Binder design against ribonuclease E inhibitor RraB

The target is ribonuclease E inhibitor RraB from a Chloroflexota bacterium.

Target sequence: MGWLFRKKPAASGTAAMDSMVLGQLHKAGSDLAQPHEVDNFLYFPDETTARLAADRLRTSSNTVDVAPGAKGRDWCLKAVVVVIPTPQNIAEMRARMEAVAHALKGDYDGWGAPIVPKP

Starting binder sequence: MSEKRKFPVKVKIGDKEYIFGISEEKLSDFLSKLLEEEKDKEEVELTIIFLDKEGNVLQRNIIRRKRKKQ

The two are predicted to dock like this:
Amino acid sequence: MGWLFRKKPAASGTAAMDSMVLGQLHKAGSDLAQPHEVDNFLYFPDETTARLAADRLRTSSNTVDVAPGAKGRDWCLKAVVVVIPTPQNIAEMRARMEAVAHALKGDYDGWGAPIVPKP
Amino acid sequence: MSEKRKFPVKVKIGDKEYIFGISEEKLSDFLSKLLEEEKDKEEVELTIIFLDKEGNVLQRNIIRRKRKKQ
Repeated sequence: MGWLFRKKPAASGTAAMDSMVLGQLHKAGSDLAQPHEVDNFLYFPDETTARLAADRLRTSSNTVDVAPGAKGRDWCLKAVVVVIPTPQNIAEMRARMEAVAHALKGDYDGWGAPIVPKP
Repeated sequence: MSEKRKFPVKVKIGDKEYIFGISEEKLSDFLSKLLEEEKDKEEVELTIIFLDKEGNVLQRNIIRRKRKKQ
């Protein structure tokens, strides 16, 4: 009787969220064997911190963009990486983004990607 | 059990479609940027579909912008 831990991934829901986004990409017709431009969204308490994070991520990102957040009290970093969106690649990407956010007192919000149709 | 709703969201604009797993706050910033990139078009339709954990539609919003210059 192992029901105590089987159907509750809530505490470690990052894998569940990644699986849901990947599943929705597939259902929408995206070819997950192709590279996707994956947008990653991070928040930082001030501009200096966001730009430090951008500098760290620039070496492994196609583009990075820093802008004030809509609330005017935080700073948003968008880091775009081009990857084939396998579960492993997404997990490695998330881990990198989360590590940068954690090191600089920011927050990793999540990711998204455009649909890449099959040929 | 503090859960912020970060369920998948589908965004359609023009012939482009996106799937996101981000907070509603950050999605707003992204949507504004998409609309800004389409500012040269007279008509733009943006469809936002919020999904639950199983992929069922929770909500669908459509934003239409028409520019009548002239």

All structures and binding outcomes here come from computer prediction, not from measurement.

The first candidate, Y18W+I19Y+S23H, is computed to be unfavorable. On the binder's second strand, W18 covers the same target residues as before, A113 and P114, while Y19 gives up target V21 and reaches A28 and I115. Loop residue H23 still hydrogen bonds to target D109. All three side chains grow, so crowding is a possible cause.

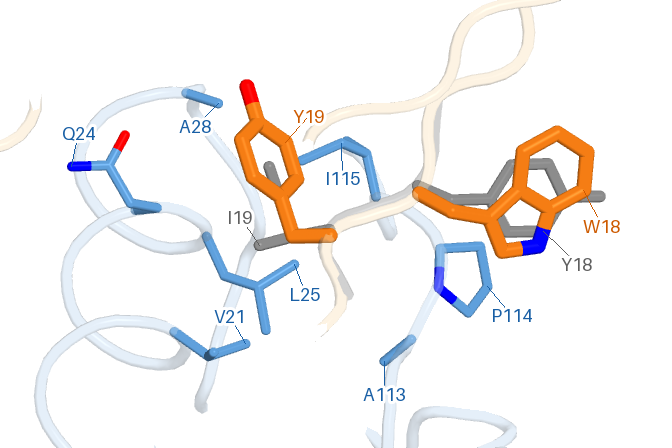
I19Y and Y18W near target V21, A28, A113 and P114, with old side chains gray, new ones orange and target residues blue. In every panel, a dashed line is a polar contact in that particular model; the text counts only contacts that most of the models share.

S23Y+K53T is expected to be a weaker binder than the starting design. Tyrosine keeps the backbone hydrogen bond to target D109 but replaces serine's side-chain bond with simple contact. In another loop, T53 rests on target M20 as lysine did.

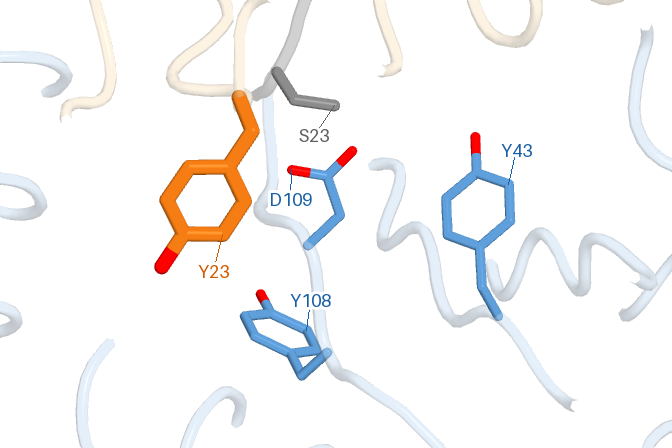
S23Y with target Y43, Y108 and D109.

E17D+Y18L+I19L leaves predicted binding about level. L18 loses contact with target A113, but D17 and L19 preserve the backbone hydrogen bonds to target I115 and A113. Pairing of this kind, as in a β-sheet, can survive side-chain swaps.

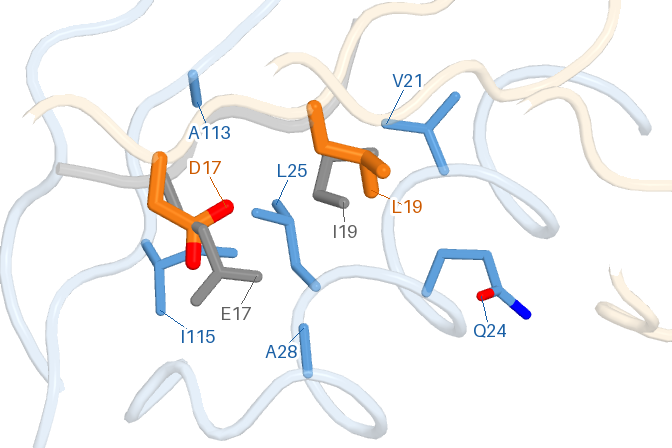
I19L and E17D with target V21, Q24, L25 and I115.

D29N+E54D is computed to be neutral, so the starting sequence remains the working design. N29, on the binder's first helix, adds hydrogen bonds to target Y43 and the A70 backbone without evident benefit. Position 54 only grazes the target in either form.

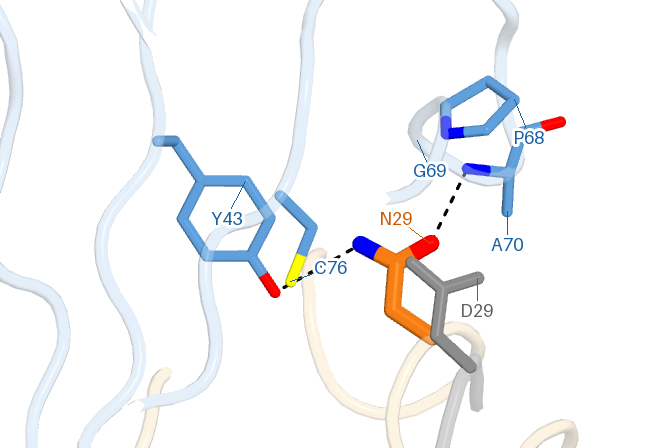
D29N with target Y43 and A70.

F20K+E25Q+L51M is computed to be strongly unfavorable. On the second strand, K20 still lies against target F41 and G112, but has no aromatic ring and finds no acidic partner. Q25, being uncharged, loses the salt bridge to target K71, while M51 keeps leucine's contact with target Q24. Either loss could contribute.

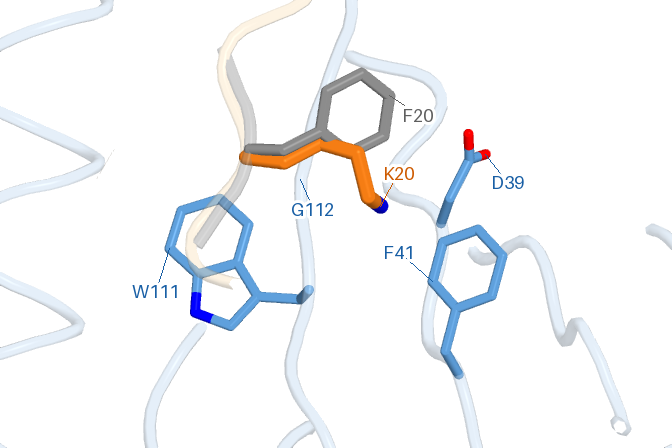
F20K with target D39, F41, W111 and G112.

K6R+F20R+F30Y is expected to be a stronger binder and becomes the working design. The binder shifts, and loop residue R6 pairs its backbone with target S12 and lies against M17, D109 and G110. R20 stays on target F41 while forming a salt bridge and a hydrogen bond with D109; arginine's long stem and charged tip plausibly suit this aromatic and acidic patch. Y30 retains target F41, and binder R5, F7 and F50 pick up the target's N-terminal segment. The gain belongs to the three changes together.

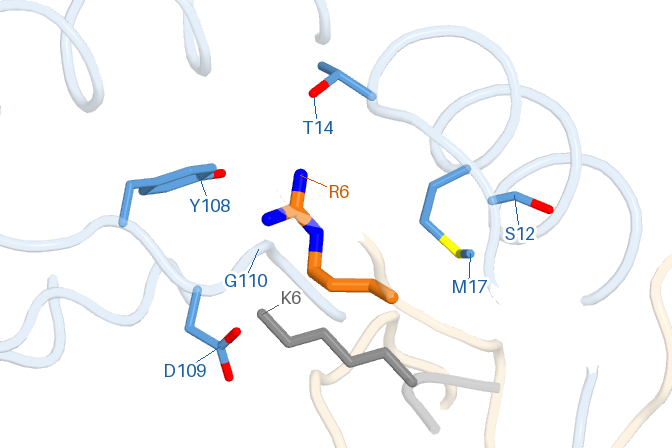
K6R with target S12, M17, D109 and G110.

Y18F+Q59N makes little difference to computed binding. F18 touches target P114 and now A113. On the fourth strand, the shorter N59 loses glutamine's hydrogen bonds to the backbone of target L4 and R6, which suggests they are dispensable.

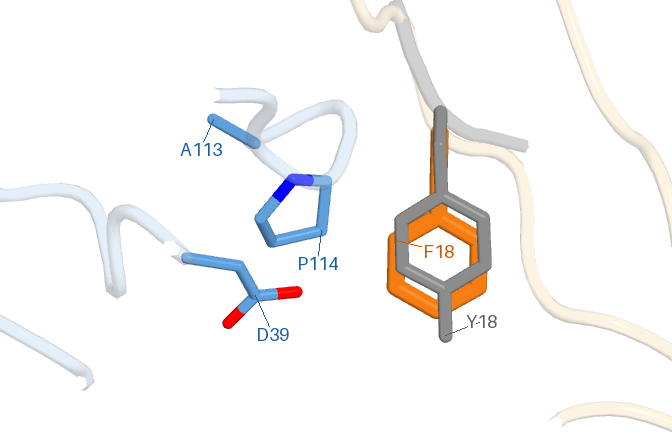
Y18F with target D39, A113 and P114.

K33R+V57E is computed to be favorable, and both changes join the working design. On the first helix, R33 keeps the salt bridge to target D65 and adds contact with K78, despite their like charges. Position 57 has no lasting target contact before or after, although nearby binder D52 and K53 gain backbone hydrogen bonds to target Q24. An indirect effect on that loop is possible, but neither change is tested alone.

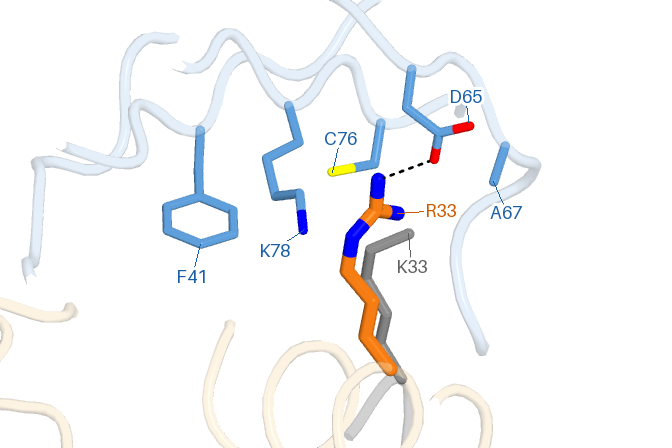
K33R with target F41, D65 and K78.

R5T+F7M+R20K gives what is expected to be a weaker binder. K20 keeps target F41 and the hydrogen bond to the D109 backbone, but loses the salt bridge and contact with W111, so positive charge alone may not be enough here. T5 also lets go of target A11, while M7 keeps target P9 and adds F5.

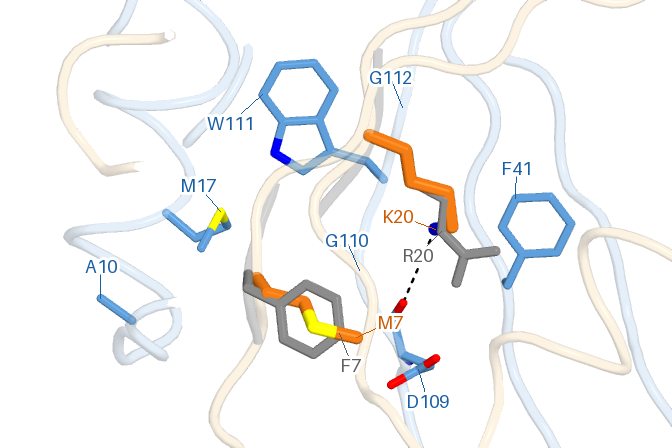
R20K and F7M with target A10, F41, D109 and W111.

R20Y+F50W is computed to be unfavorable. The binder shifts, and Y20 hydrogen bonds to target D39 instead of D109. On the third strand, W50 loses phenylalanine's hold on target W3, F5 and P9, perhaps because the larger ring fits poorly.

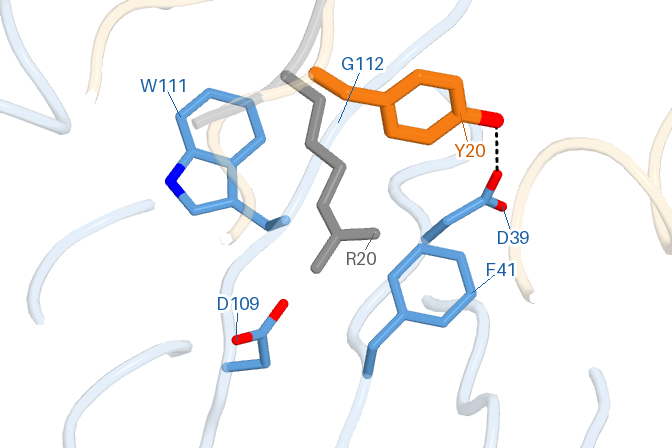
R20Y with target D39, F41 and D109.

With G21D+Y30F+Q59Y, a weaker binder is expected. D21 keeps its backbone pairing with target W111 and gains a salt bridge to R94, and F30 stays on target F41. However, Y59 comes away from the target, and binder R5 loses target A11 and S12. Placing a side chain where glycine allowed close approach may disturb the fit.

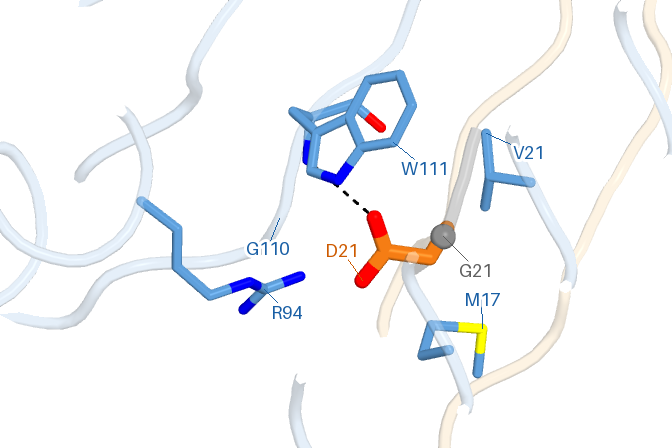
G21D with target M17, R94, G110 and W111.

F7L+S23V+R33K is computed to be unfavorable. Valine has no hydroxyl, and V23 touches target D109 without hydrogen bonding. K33 exchanges the salt bridge to target D65 for contact with C76, while L7 keeps target P9 and adds A11. The lost polar contacts may outweigh the additions.

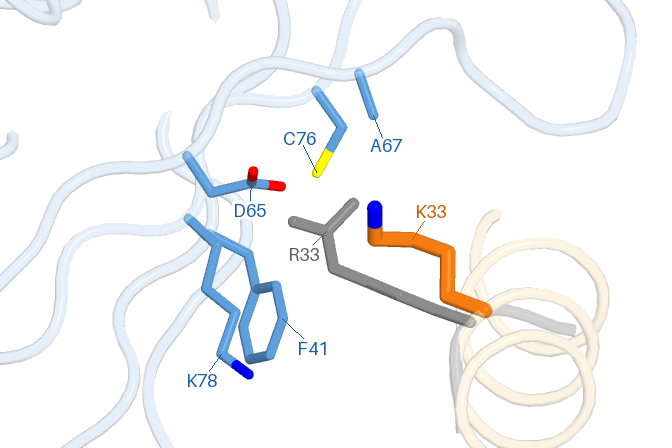
R33K with target D65, C76 and K78.

For R5K+S23A, expected binding is essentially unchanged. K5 retains only its contact with target A11, and A23 no longer engages D109. Serine's hydrogen bonds therefore seem optional, and size may matter more at position 23.

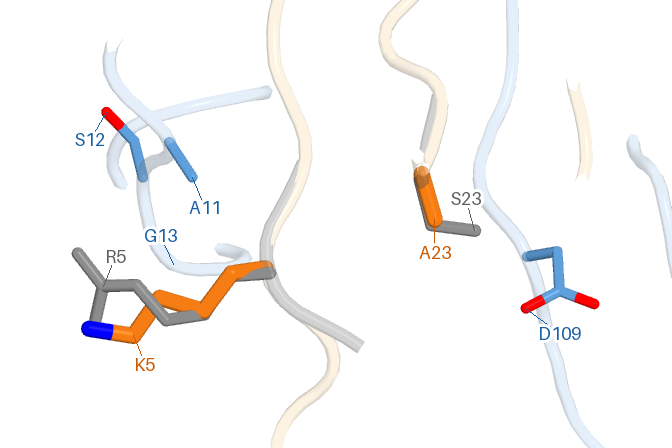
R5K and S23A with target A11, S12 and D109.

K26G+K53R+N61T is expected to be a weaker binder. Glycine removes the salt bridge to target D74 and most contact with Y43 and D109, and it tends to destabilize helices. R53 keeps target M20 but loses the backbone bond to Q24, and T61 scarcely reaches target W3. All three positions give something up.

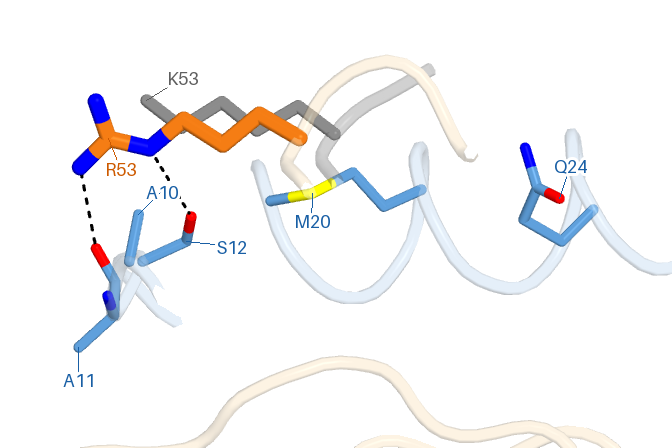
K53R with target S12, M20 and Q24.

R6Y+E17H is computed to be neutral and is not carried forward. Y6 loses the salt bridge to target D109, but keeps arginine's other contacts, including the hydrogen bond to the Y108 backbone, and adds T14. H17 maintains backbone pairing with target I115. Position 6 apparently need not be charged.

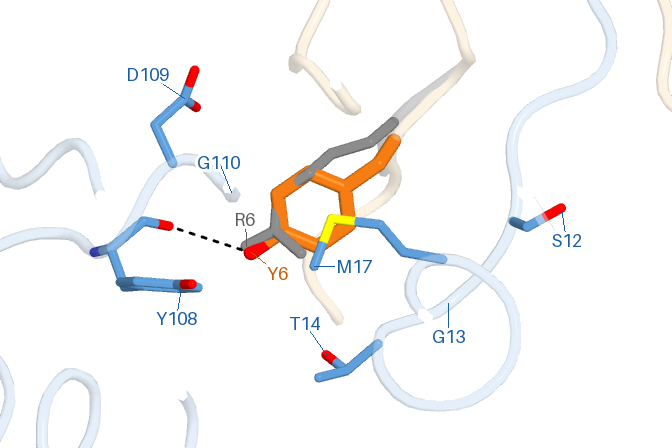
R6Y with target S12, T14, M17, Y108 and D109.

R6V+Y30Q+F50L is computed to be unfavorable. V6 keeps the backbone pairing with target S12 but no longer reaches Y108, D109 or G110, and binder R20 also loses D109. Q30 meets target F41 without a ring, and L50 loses target W3. Smaller side chains probably cover these surfaces less well.

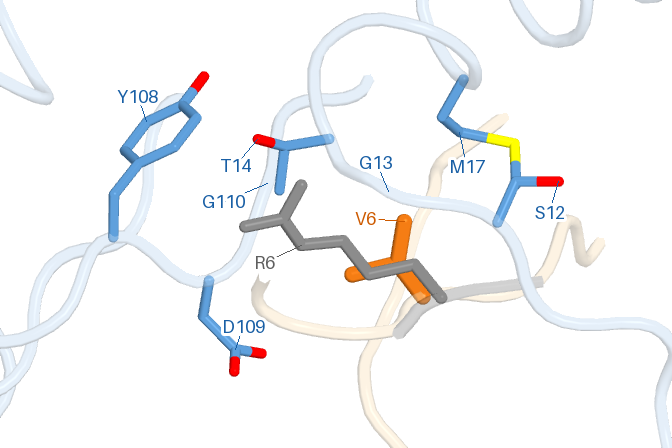
R6V with target S12, T14, M17 and D109.

S23Y+E25W+K53M is expected to be a much weaker binder. Y23 touches target D109 without hydrogen bonding, and M53 spreads over target S12, A16, M17 and M20 while losing the backbone bond to Q24. Position 25 makes no sustained target contact in either form. These contacts do not fully explain so large a drop.

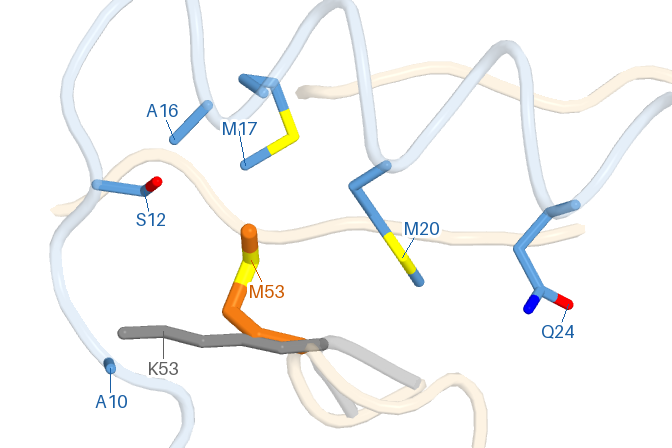
K53M with target S12, A16, M17, M20 and Q24.

I19M+R20F is computed to be unfavorable. M19 keeps its backbone pairing but loses target I115. F20 still lies against target F41 and G112 but loses W111 and cannot make arginine's bonds to D109. Binder R6 also loses its pairing with target S12, so the effects extend beyond the changed strand.

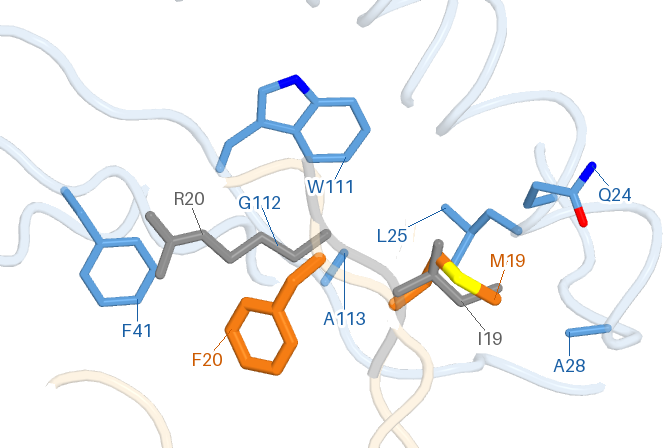
I19M and R20F with target Q24, L25, F41 and G112.

The best design overall carries K6R+F20R+F30Y+K33R+V57E. It is expected to be a much stronger binder than the starting design, and its interface is predicted with confidence.

Final binder sequence: MSEKRRFPVKVKIGDKEYIRGISEEKLSDYLSRLLEEEKDKEEVELTIIFLDKEGNELQRNIIRRKRKKQ

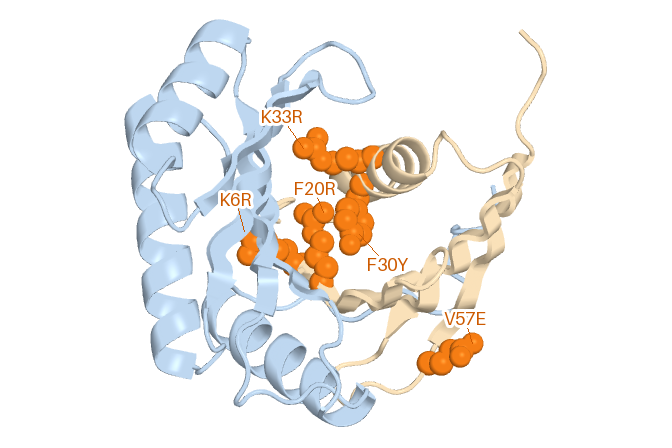
The final complex, with the target pale blue, the binder pale orange and side chains that differ from the start as orange spheres.

The predictions favor a binder whose strand pairs through positions 17, 19 and 21 with target I115, A113 and W111. Positions 17 and 18 accept several side chains, while isoleucine or leucine suits 19, and glycine is the safer choice at 21. Around target D109, they favor arginine at 20, which also covers F41, a large side chain such as arginine or tyrosine at 6, and serine or alanine at 23.

On the binder's helix, the favored residues are lysine at 26 for target D74, an aromatic ring at 30 for F41, and arginine at 33 for D65. Phenylalanine at 50 covers the target's N-terminal segment, lysine at 53 lies by target M20 and Q24, and glutamate at 57 accompanies a predicted gain without a direct contact.

The predictions argue against larger residues at 23, valine at 6, glycine at 26, and replacing binder R20, F50 or K53. Because every candidate combines changes, each preference is an inference, and an added hydrogen bond or salt bridge does not by itself ensure stronger predicted binding.